Interviewer: The target is a MerR-family transcriptional regulator from Bacillota, possibly just one domain of it.

Its sequence is: MNITEAGKQTSLTPNTLRYYERIGLIPPVARNKGGTREYTSKDLCWIEFIKTMRSAGLSPETLIEYVALSQLGDTTLEARKDILELQREVLQEKLEFIQQTLARIDIKIENYRTDIYQKNHPSQNQKQEEADL

The starting 76-residue minibinder is: MSRRRRLEVKIELEKAVYDLIREVRARNPPTPESEGREAAYRARAIELAKAIMTEPDPNPPIAELLDLIPDYLRAN

Computed backbone of the complex, before any changes:
């Protein structure tokens, strides 16, 4: 498919696709006889993989190295696995932080639920204040 | 050394290993002799890189890998 069709399928502009290829963020895209880029299904898989990894927080520099390793063939499989393994650890830490944040938010929500209930039931609030005296 | 720190070091050294392979390939067309040297270098580098994660003390495989890389540059 041409660059316009690839851009539509990947939700990227043709300029972004050219830029990704130029900086090595995706592998080189083959050209047809007329010199026009011809995107294959493998090229689209690469683009979607890079989009996913960028959204997960991998730097462009790391992904450029990942792509460069892939172009050397199967001898680099372990090196590529190591990059993804480190990213998994980074993502696991972020997950734990998000879980801790959710727990703190849940506590605040419960505190507000209690405050709203006490505001809507003044006789109970009055009894509580009398007991505290 | 923590497991994560060992992995970070392994990744950096692997980058250096493969950067040098790409540089040497870019300098000259391949010959049977140069392909043999590259294969031997890569095989030893992979073995040492794995040892960084598996050995009780990672420093010996790190040191040997740090020697291997410039040795390959000098040979090519």
């Amino acid at each position: 498919m041409n660059i316009t069709e690839a851009g539509k399928q990947t939700s990227l502009t043709p300029n972004t696709l050219r830029y990704y290829e130029r900086i090595g963020l995706i592998p080189p895209v083959a050209r047809n006889k007329g010199g026009t880029r011809e995107y294959t299904s493998k090229d689209l898989c690469w683009i979607e993989f890079i989009k996913t990894m960028r959204s997960a927080g991998l730097s462009p520099e790391t992904l450029i190295e990942y792509v460069a390793l892939s172009q050397l063939g199967d001898t680099t499989l372990e090196a590529r696995k190591d990059i993804l393994e480190l990213q998994r650890e980074v993502l696991q830490e972020k997950l734990e932080f998000i879980q801790q944040t959710l727990a703190r938010i849940d506590i605040k929500i419960e505190n507000y639920r209690t405050d709203i209930y006490q505001k809507n039931h003044p006789s109970q609030n009055q009894k509580q204040e009398e007991a505290d005296l | 050394m923590s497991r994560r720190r060992r992995l970070e070091v392994k990744i950096e050294l692997e980058k250096a290993v493969y950067d040098l392979i790409r540089e040497v390939r870019a300098r000259n067309p391949p010959t049977p002799e140069s392909e043999g040297r590259e294969a031997a270098y890569r095989a030893r580098a992979i073995e040492l890189a794995k040892a960084i994660m598996t050995e009780p003390d990672p420093n010996p495989p790190i040191a040997e890998l740090l020697d291997l890389i410039p040795d390959y540059l000098r040979a090519n």

What is the site like?

Designer: It is mostly helical. The target's Leu69, Leu72, Ala79, Ile83 and Leu86 form a nonpolar strip, bordered by acidic Glu65, Glu78, Asp82, Glu85, Glu89 and Glu93, with Thr75 and Thr76 in a loop. The binder lays its first helix along it, helped by its second. Every structure and outcome here is a computer prediction, not a measurement.

Interviewer: Each mutant edits the best binder so far, the parent. Would you expect valine in place of Ile11, isoleucine in place of Lys15 and phenylalanine in place of Tyr18 to destabilise the complex?

Designer: No, predicted stability stays about the same, and the parent stands. Positions 11 and 15 keep their target neighbours. Phenylalanine loses tyrosine's hydrogen bond to the target's Thr75 backbone but still rests against Leu69, Leu72 and Thr76, suggesting the ring matters more than the hydroxyl.

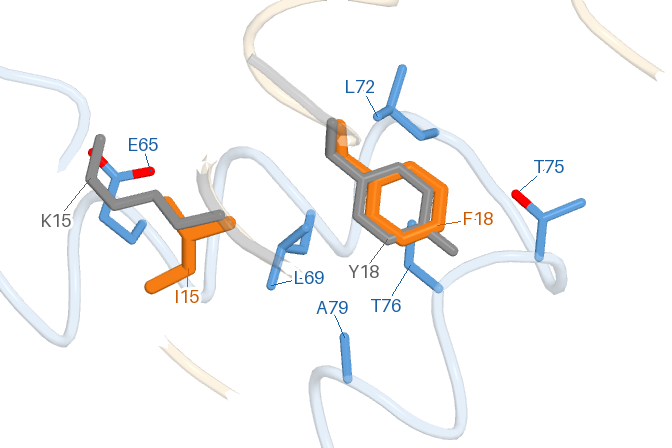
Phenylalanine in place of Tyr18 and isoleucine in place of Lys15 near target Glu65, Leu69 and Leu72, with old side chains gray, new ones orange and target residues blue. Throughout, dashed lines are the polar contacts of just the one model drawn; a bond that most other predictions lack is treated as absent in the text.

Interviewer: Does glutamate in place of Arg4 reduce the binder's hold?

Designer: Yes, the predicted hold falls sharply. Arg4, early in the first helix, forms a salt bridge with target Glu93, whereas the mutant has no reliable placement. Setting one acid opposite another probably turns attraction into repulsion.

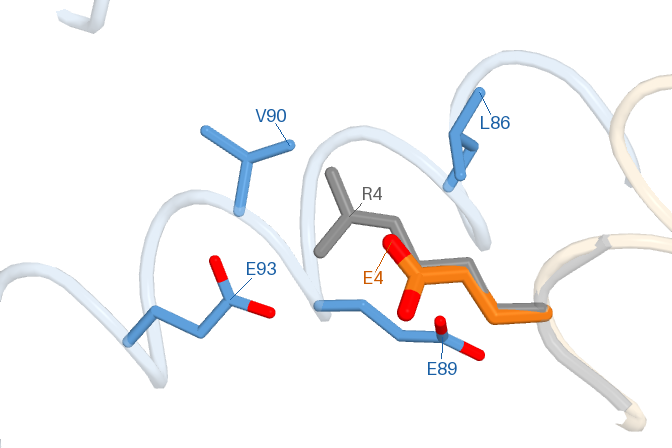
Glutamate in place of Arg4, laid onto the parent's pose, near target Leu86, Glu89 and Glu93.

Interviewer: Does arginine in place of Lys10 weaken the interaction?

Designer: Yes, the modelled interaction is far weaker. Lys10 bridges target Glu78 and Asp82; with arginine, no convincing complex emerges. The charge is unchanged, so perhaps the broader tip fits poorly between those acids.

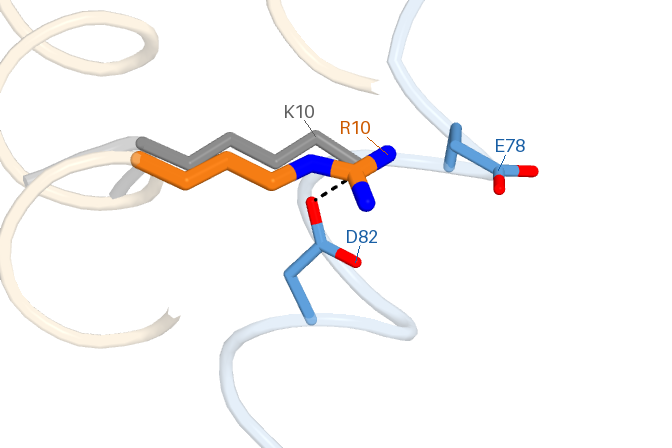
Arginine in place of Lys10, beside target Glu78 and Asp82.

Interviewer: Asparagine in place of Arg22: good or bad for binding?

Designer: Bad; predicted binding drops steeply. Arg22 pairs with target Glu65 and leans on Leu72. The mutant's position is uncertain, but a short, neutral side chain probably does neither job.

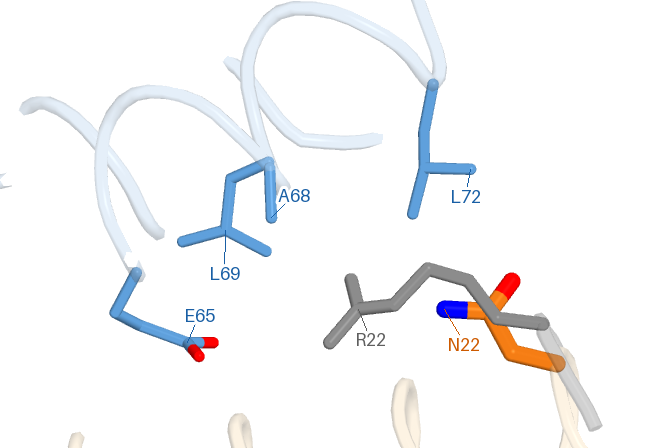
Asparagine in place of Arg22, near target Glu65, Ala68 and Leu72.

Interviewer: Would asparagine in place of Asp19, phenylalanine in place of Arg25 and lysine in place of Ile46 destabilise the complex?

Designer: Yes, it is predicted to be much less stable, with no dependable arrangement. In the parent, Asp19 sits near the like-charged target Glu65, while Arg25 and the second helix's Ile46 only graze target Leu72 and Thr75, respectively. Those contacts don't explain the loss, and no single edit can be blamed.

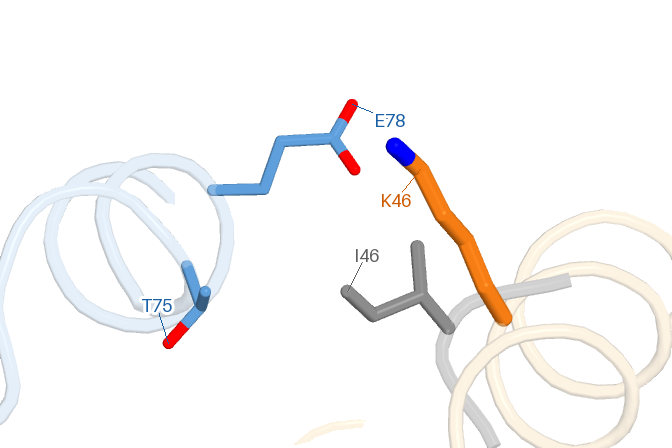
Lysine in place of Ile46, near target Thr75 and Glu78.

Interviewer: Do tyrosine in place of Arg3, tyrosine in place of Lys10 and asparagine in place of Lys15 loosen the hold?

Designer: Yes, the computed hold is greatly reduced, and the binder's placement becomes unclear. The parent's Arg3 bridges target Glu85 and Glu89, its Lys10 bridges Glu78 and Asp82, and its Lys15 touches Glu65. Removing three positive charges facing those acids is plausibly costly, though their shares can't be separated.

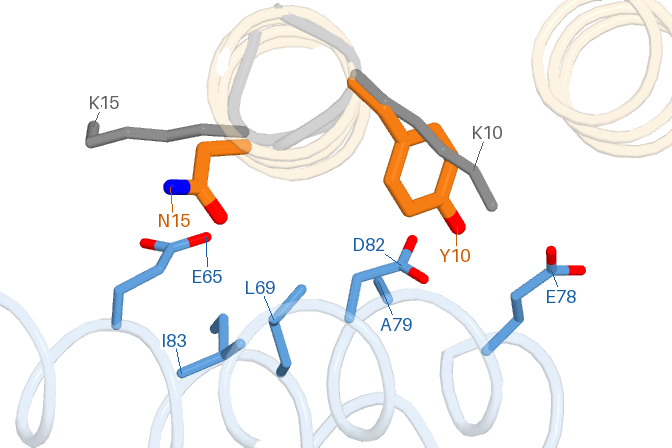
Tyrosine in place of Lys10 and asparagine in place of Lys15, laid onto the parent's pose, near target Glu65, Glu78 and Asp82.

Interviewer: Does valine in place of Glu14 weaken the interaction?

Designer: Yes, severely, according to the prediction. Glu14, midway along the first helix, lies against target Ala79 and near Asp82. Removing a like charge might seem helpful, yet the mutant finds no well-defined fit. The contacts don't account for this.

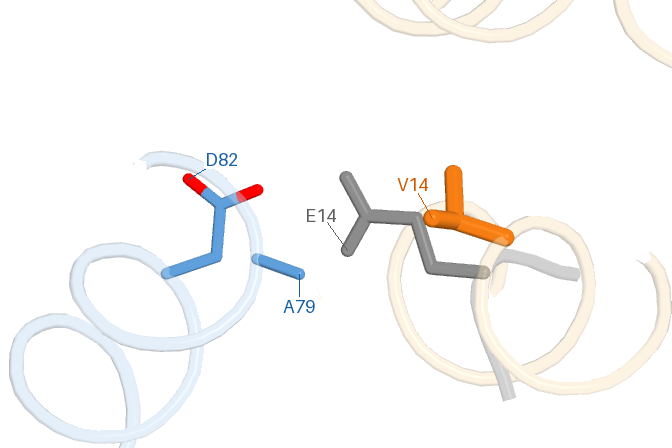
Valine in place of Glu14, beside target Ala79 and Asp82.

Interviewer: Arginine in place of Asp19: good idea or bad?

Designer: Good; predicted affinity rises, and this becomes the parent. Aspartate puts a negative charge near target Glu65, whereas arginine forms a salt bridge with it, likely exchanging repulsion for attraction.

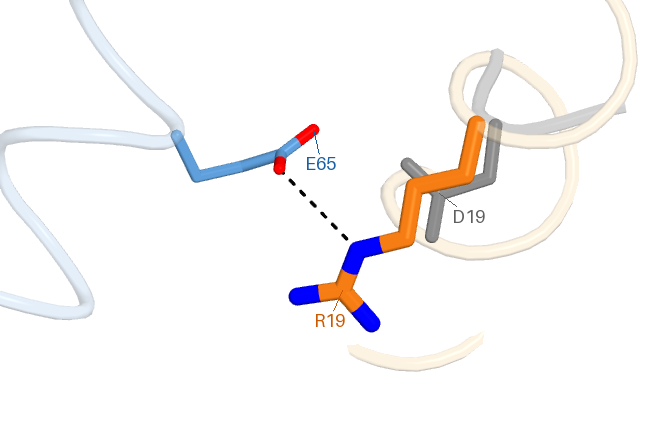
Arginine in place of Asp19, beside target Glu65.

Interviewer: Would you expect arginine in place of Lys50 to destabilise the complex?

Designer: No, the modelled complex is stabilised, and the edit carries forward. From the second helix, both residues lie against target Glu78 and form a salt bridge, so the contacts alone don't explain the gain. Arginine's forked tip may meet this acid at a better angle.

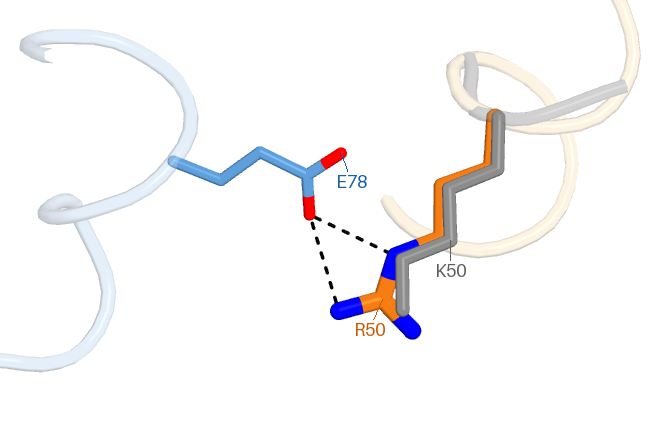
Arginine in place of Lys50, beside target Glu78.

Interviewer: Do valine in place of Ile11, phenylalanine in place of Tyr41 and leucine in place of Arg42 reduce the hold?

Designer: No, the expected hold is about the same, so the parent stays. Valine keeps target Asp82 and Ile83 but loses Leu86, as does the binder's Arg4. On the second helix, position 42 still meets target Thr75, and neither residue at 41 makes lasting contact. A little lost packing seems tolerable.

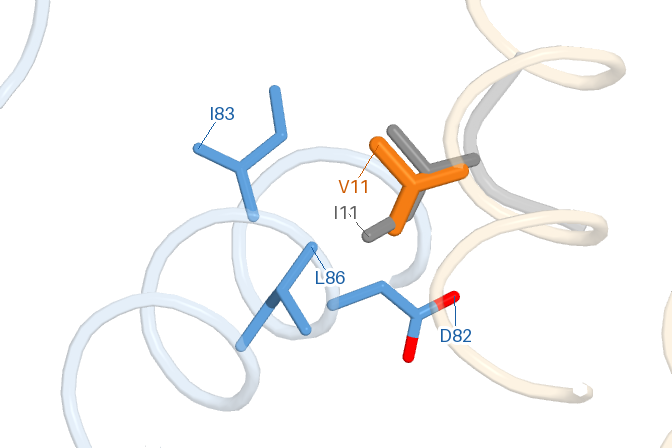
Valine in place of Ile11, near target Asp82, Ile83 and Leu86.

Interviewer: Does tryptophan in place of Arg50 weaken the interaction?

Designer: Yes, the predicted interaction weakens. Arginine's packing and salt bridge with target Glu78 disappear, and tryptophan finds no consistent partner. Bulk apparently can't replace charge here.

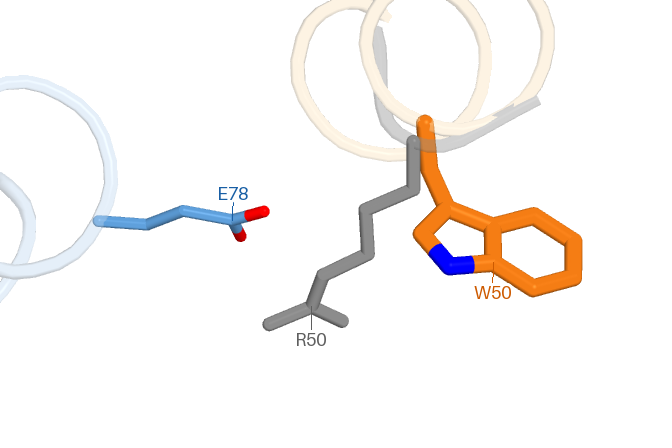
Tryptophan in place of Arg50, near target Glu78.

Interviewer: Histidine in place of Tyr18: good or bad for binding?

Designer: Bad; computed binding drops a long way. Histidine keeps target Leu69, Leu72 and Thr76 but loses Ala79 and the hydrogen bond to Thr75. Since the phenylalanine mutant tolerates losing that bond, the smaller, more polar ring is the likelier cause.

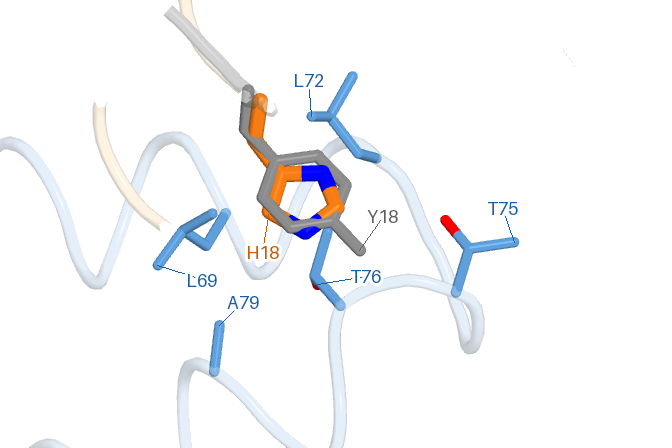
Histidine in place of Tyr18, among target Leu69, Leu72, Thr75, Thr76 and Ala79.

Interviewer: Would arginine in place of Lys15 destabilise the complex?

Designer: No, predicted stability is essentially unchanged, and the edit isn't kept. Both long, positive side chains rest against target Glu65 without a salt bridge, so they appear interchangeable.

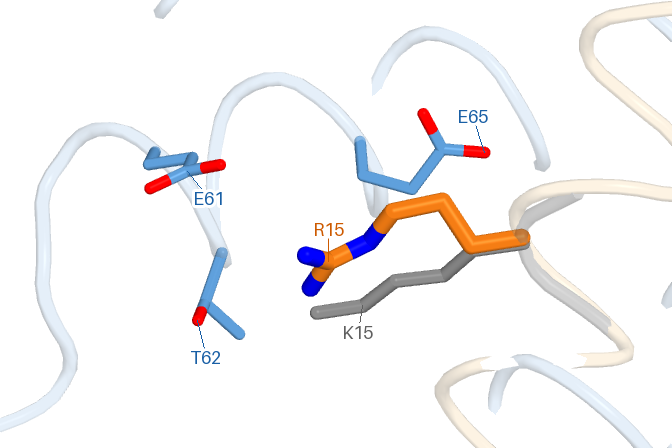
Arginine in place of Lys15, near target Glu61, Thr62 and Glu65.

Interviewer: Do histidine in place of Leu7, arginine in place of Lys15 and tryptophan in place of Tyr18 loosen the hold?

Designer: Yes, the modelled hold is far poorer, with no trustworthy bound structure. The parent's Leu7 nestles among target Asp82, Glu85 and Leu86, and its Tyr18 against Leu69 and Leu72. Arginine at 15 changes little alone, so suspicion falls on polarity at 7, bulk at 18, or both.

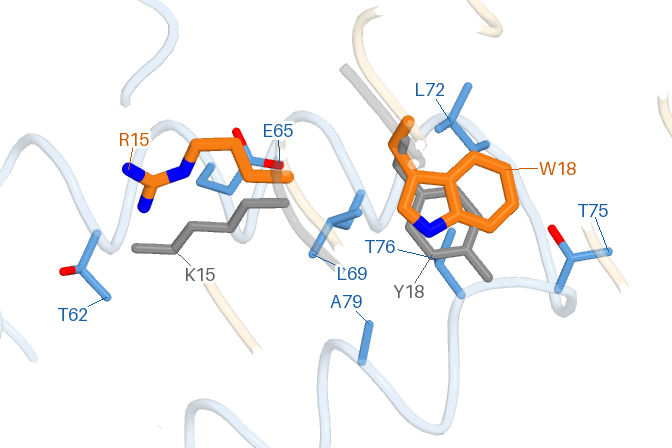
Tryptophan in place of Tyr18 and arginine in place of Lys15, near target Glu65, Leu69 and Leu72.

Interviewer: Do phenylalanine in place of Lys15, isoleucine in place of Arg42 and alanine in place of Leu73 weaken the interaction?

Designer: No, the predicted interaction tightens, and all three enter the parent. Phenylalanine keeps target Glu65 and also reaches Leu69 and Ile83. Position 42 now only brushes target Thr75, and position 73, in the third helix, has no regular target contact either way. Covering more of the nonpolar strip is a plausible reason, but no mutant isolates it.

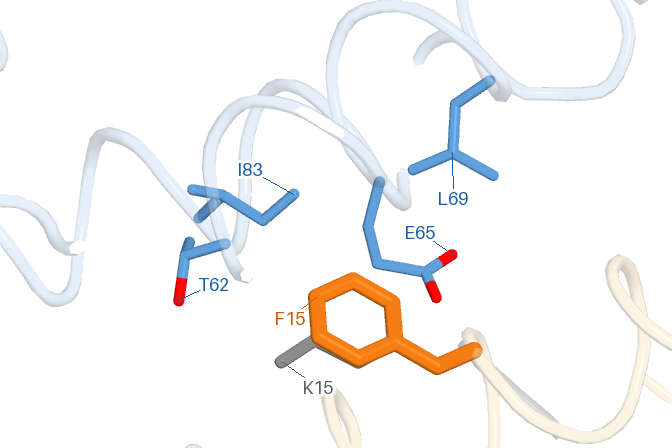
Phenylalanine in place of Lys15, near target Glu65, Leu69 and Ile83.

Interviewer: Serine in place of Leu7: good idea or bad?

Designer: Bad; expected affinity falls sharply. Leucine fits against target Asp82, Glu85 and Leu86, while serine scarcely reaches Leu86. The binder's Arg3 also loses its bridges to Glu85 and Glu89, and its Lys10 the bridge to Glu78, although its Ile42 settles against Thr75. Leucine may seat the helix so those charges can pair.

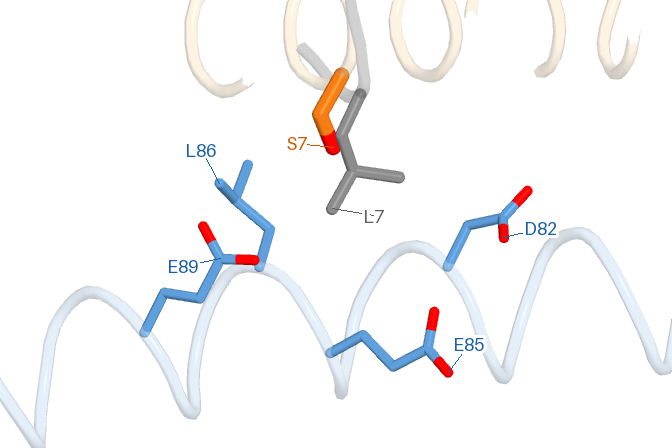
Serine in place of Leu7, near target Asp82, Glu85 and Leu86.

Interviewer: Would you expect alanine in place of Arg25 to destabilise the complex?

Designer: Yes, a large loss of stability is predicted, leaving the binder's position in doubt. Arg25, late in the first helix, only skims target Leu72, so direct contact doesn't explain it. Its charge might help near such an acidic surface.

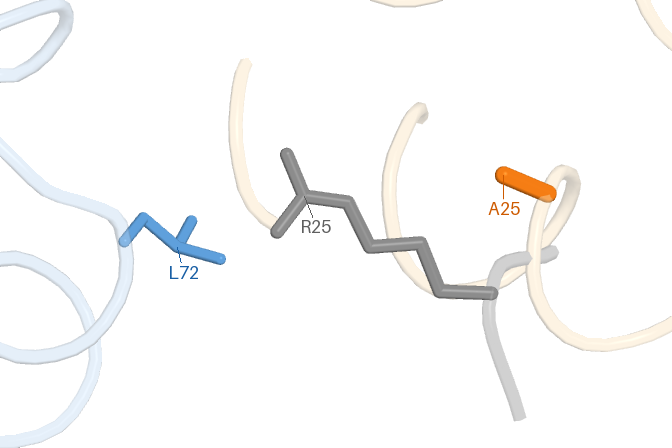
Alanine in place of Arg25, laid onto the parent's pose, near target Leu72.

Interviewer: Which design comes out best overall?

Designer: The one carrying Phe15, Arg19, Ile42, Arg50 and Ala73. It is predicted to bind far better than the start, with a confidently modelled interface.

Its sequence is: MSRRRRLEVKIELEFAVYRLIREVRARNPPTPESEGREAAYIARAIELARAIMTEPDPNPPIAELLDLIPDYARAN

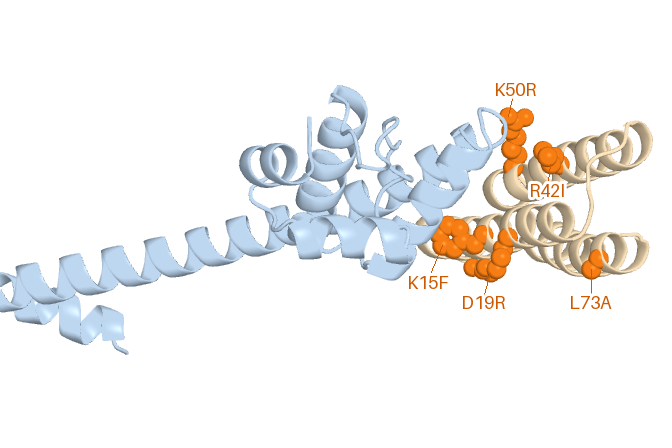
The whole final complex, with the target pale blue, the binder pale orange and side chains that differ from the start as orange spheres.

Interviewer: So what does this target want from a binder?

Designer: The predictions favor a helix with a nonpolar face flanked by positive charge. On the binder, that means leucine at 7, isoleucine or valine at 11, tyrosine or perhaps phenylalanine at 18, and probably phenylalanine at 15. Around them, Arg3 pairs with target Glu85 and Glu89, Arg4 with Glu93, Lys10 with Glu78 and Asp82, Arg19 and Arg22 with Glu65, and Arg50 with Glu78.

They disfavor acids at binder positions 4 and 19, losing those salt bridges, and smaller, more polar residues at 7 or 18. Charge alone is an incomplete guide: they prefer lysine at 10 but arginine at 50, and favor keeping Glu14 and Arg25 for reasons the contacts leave open.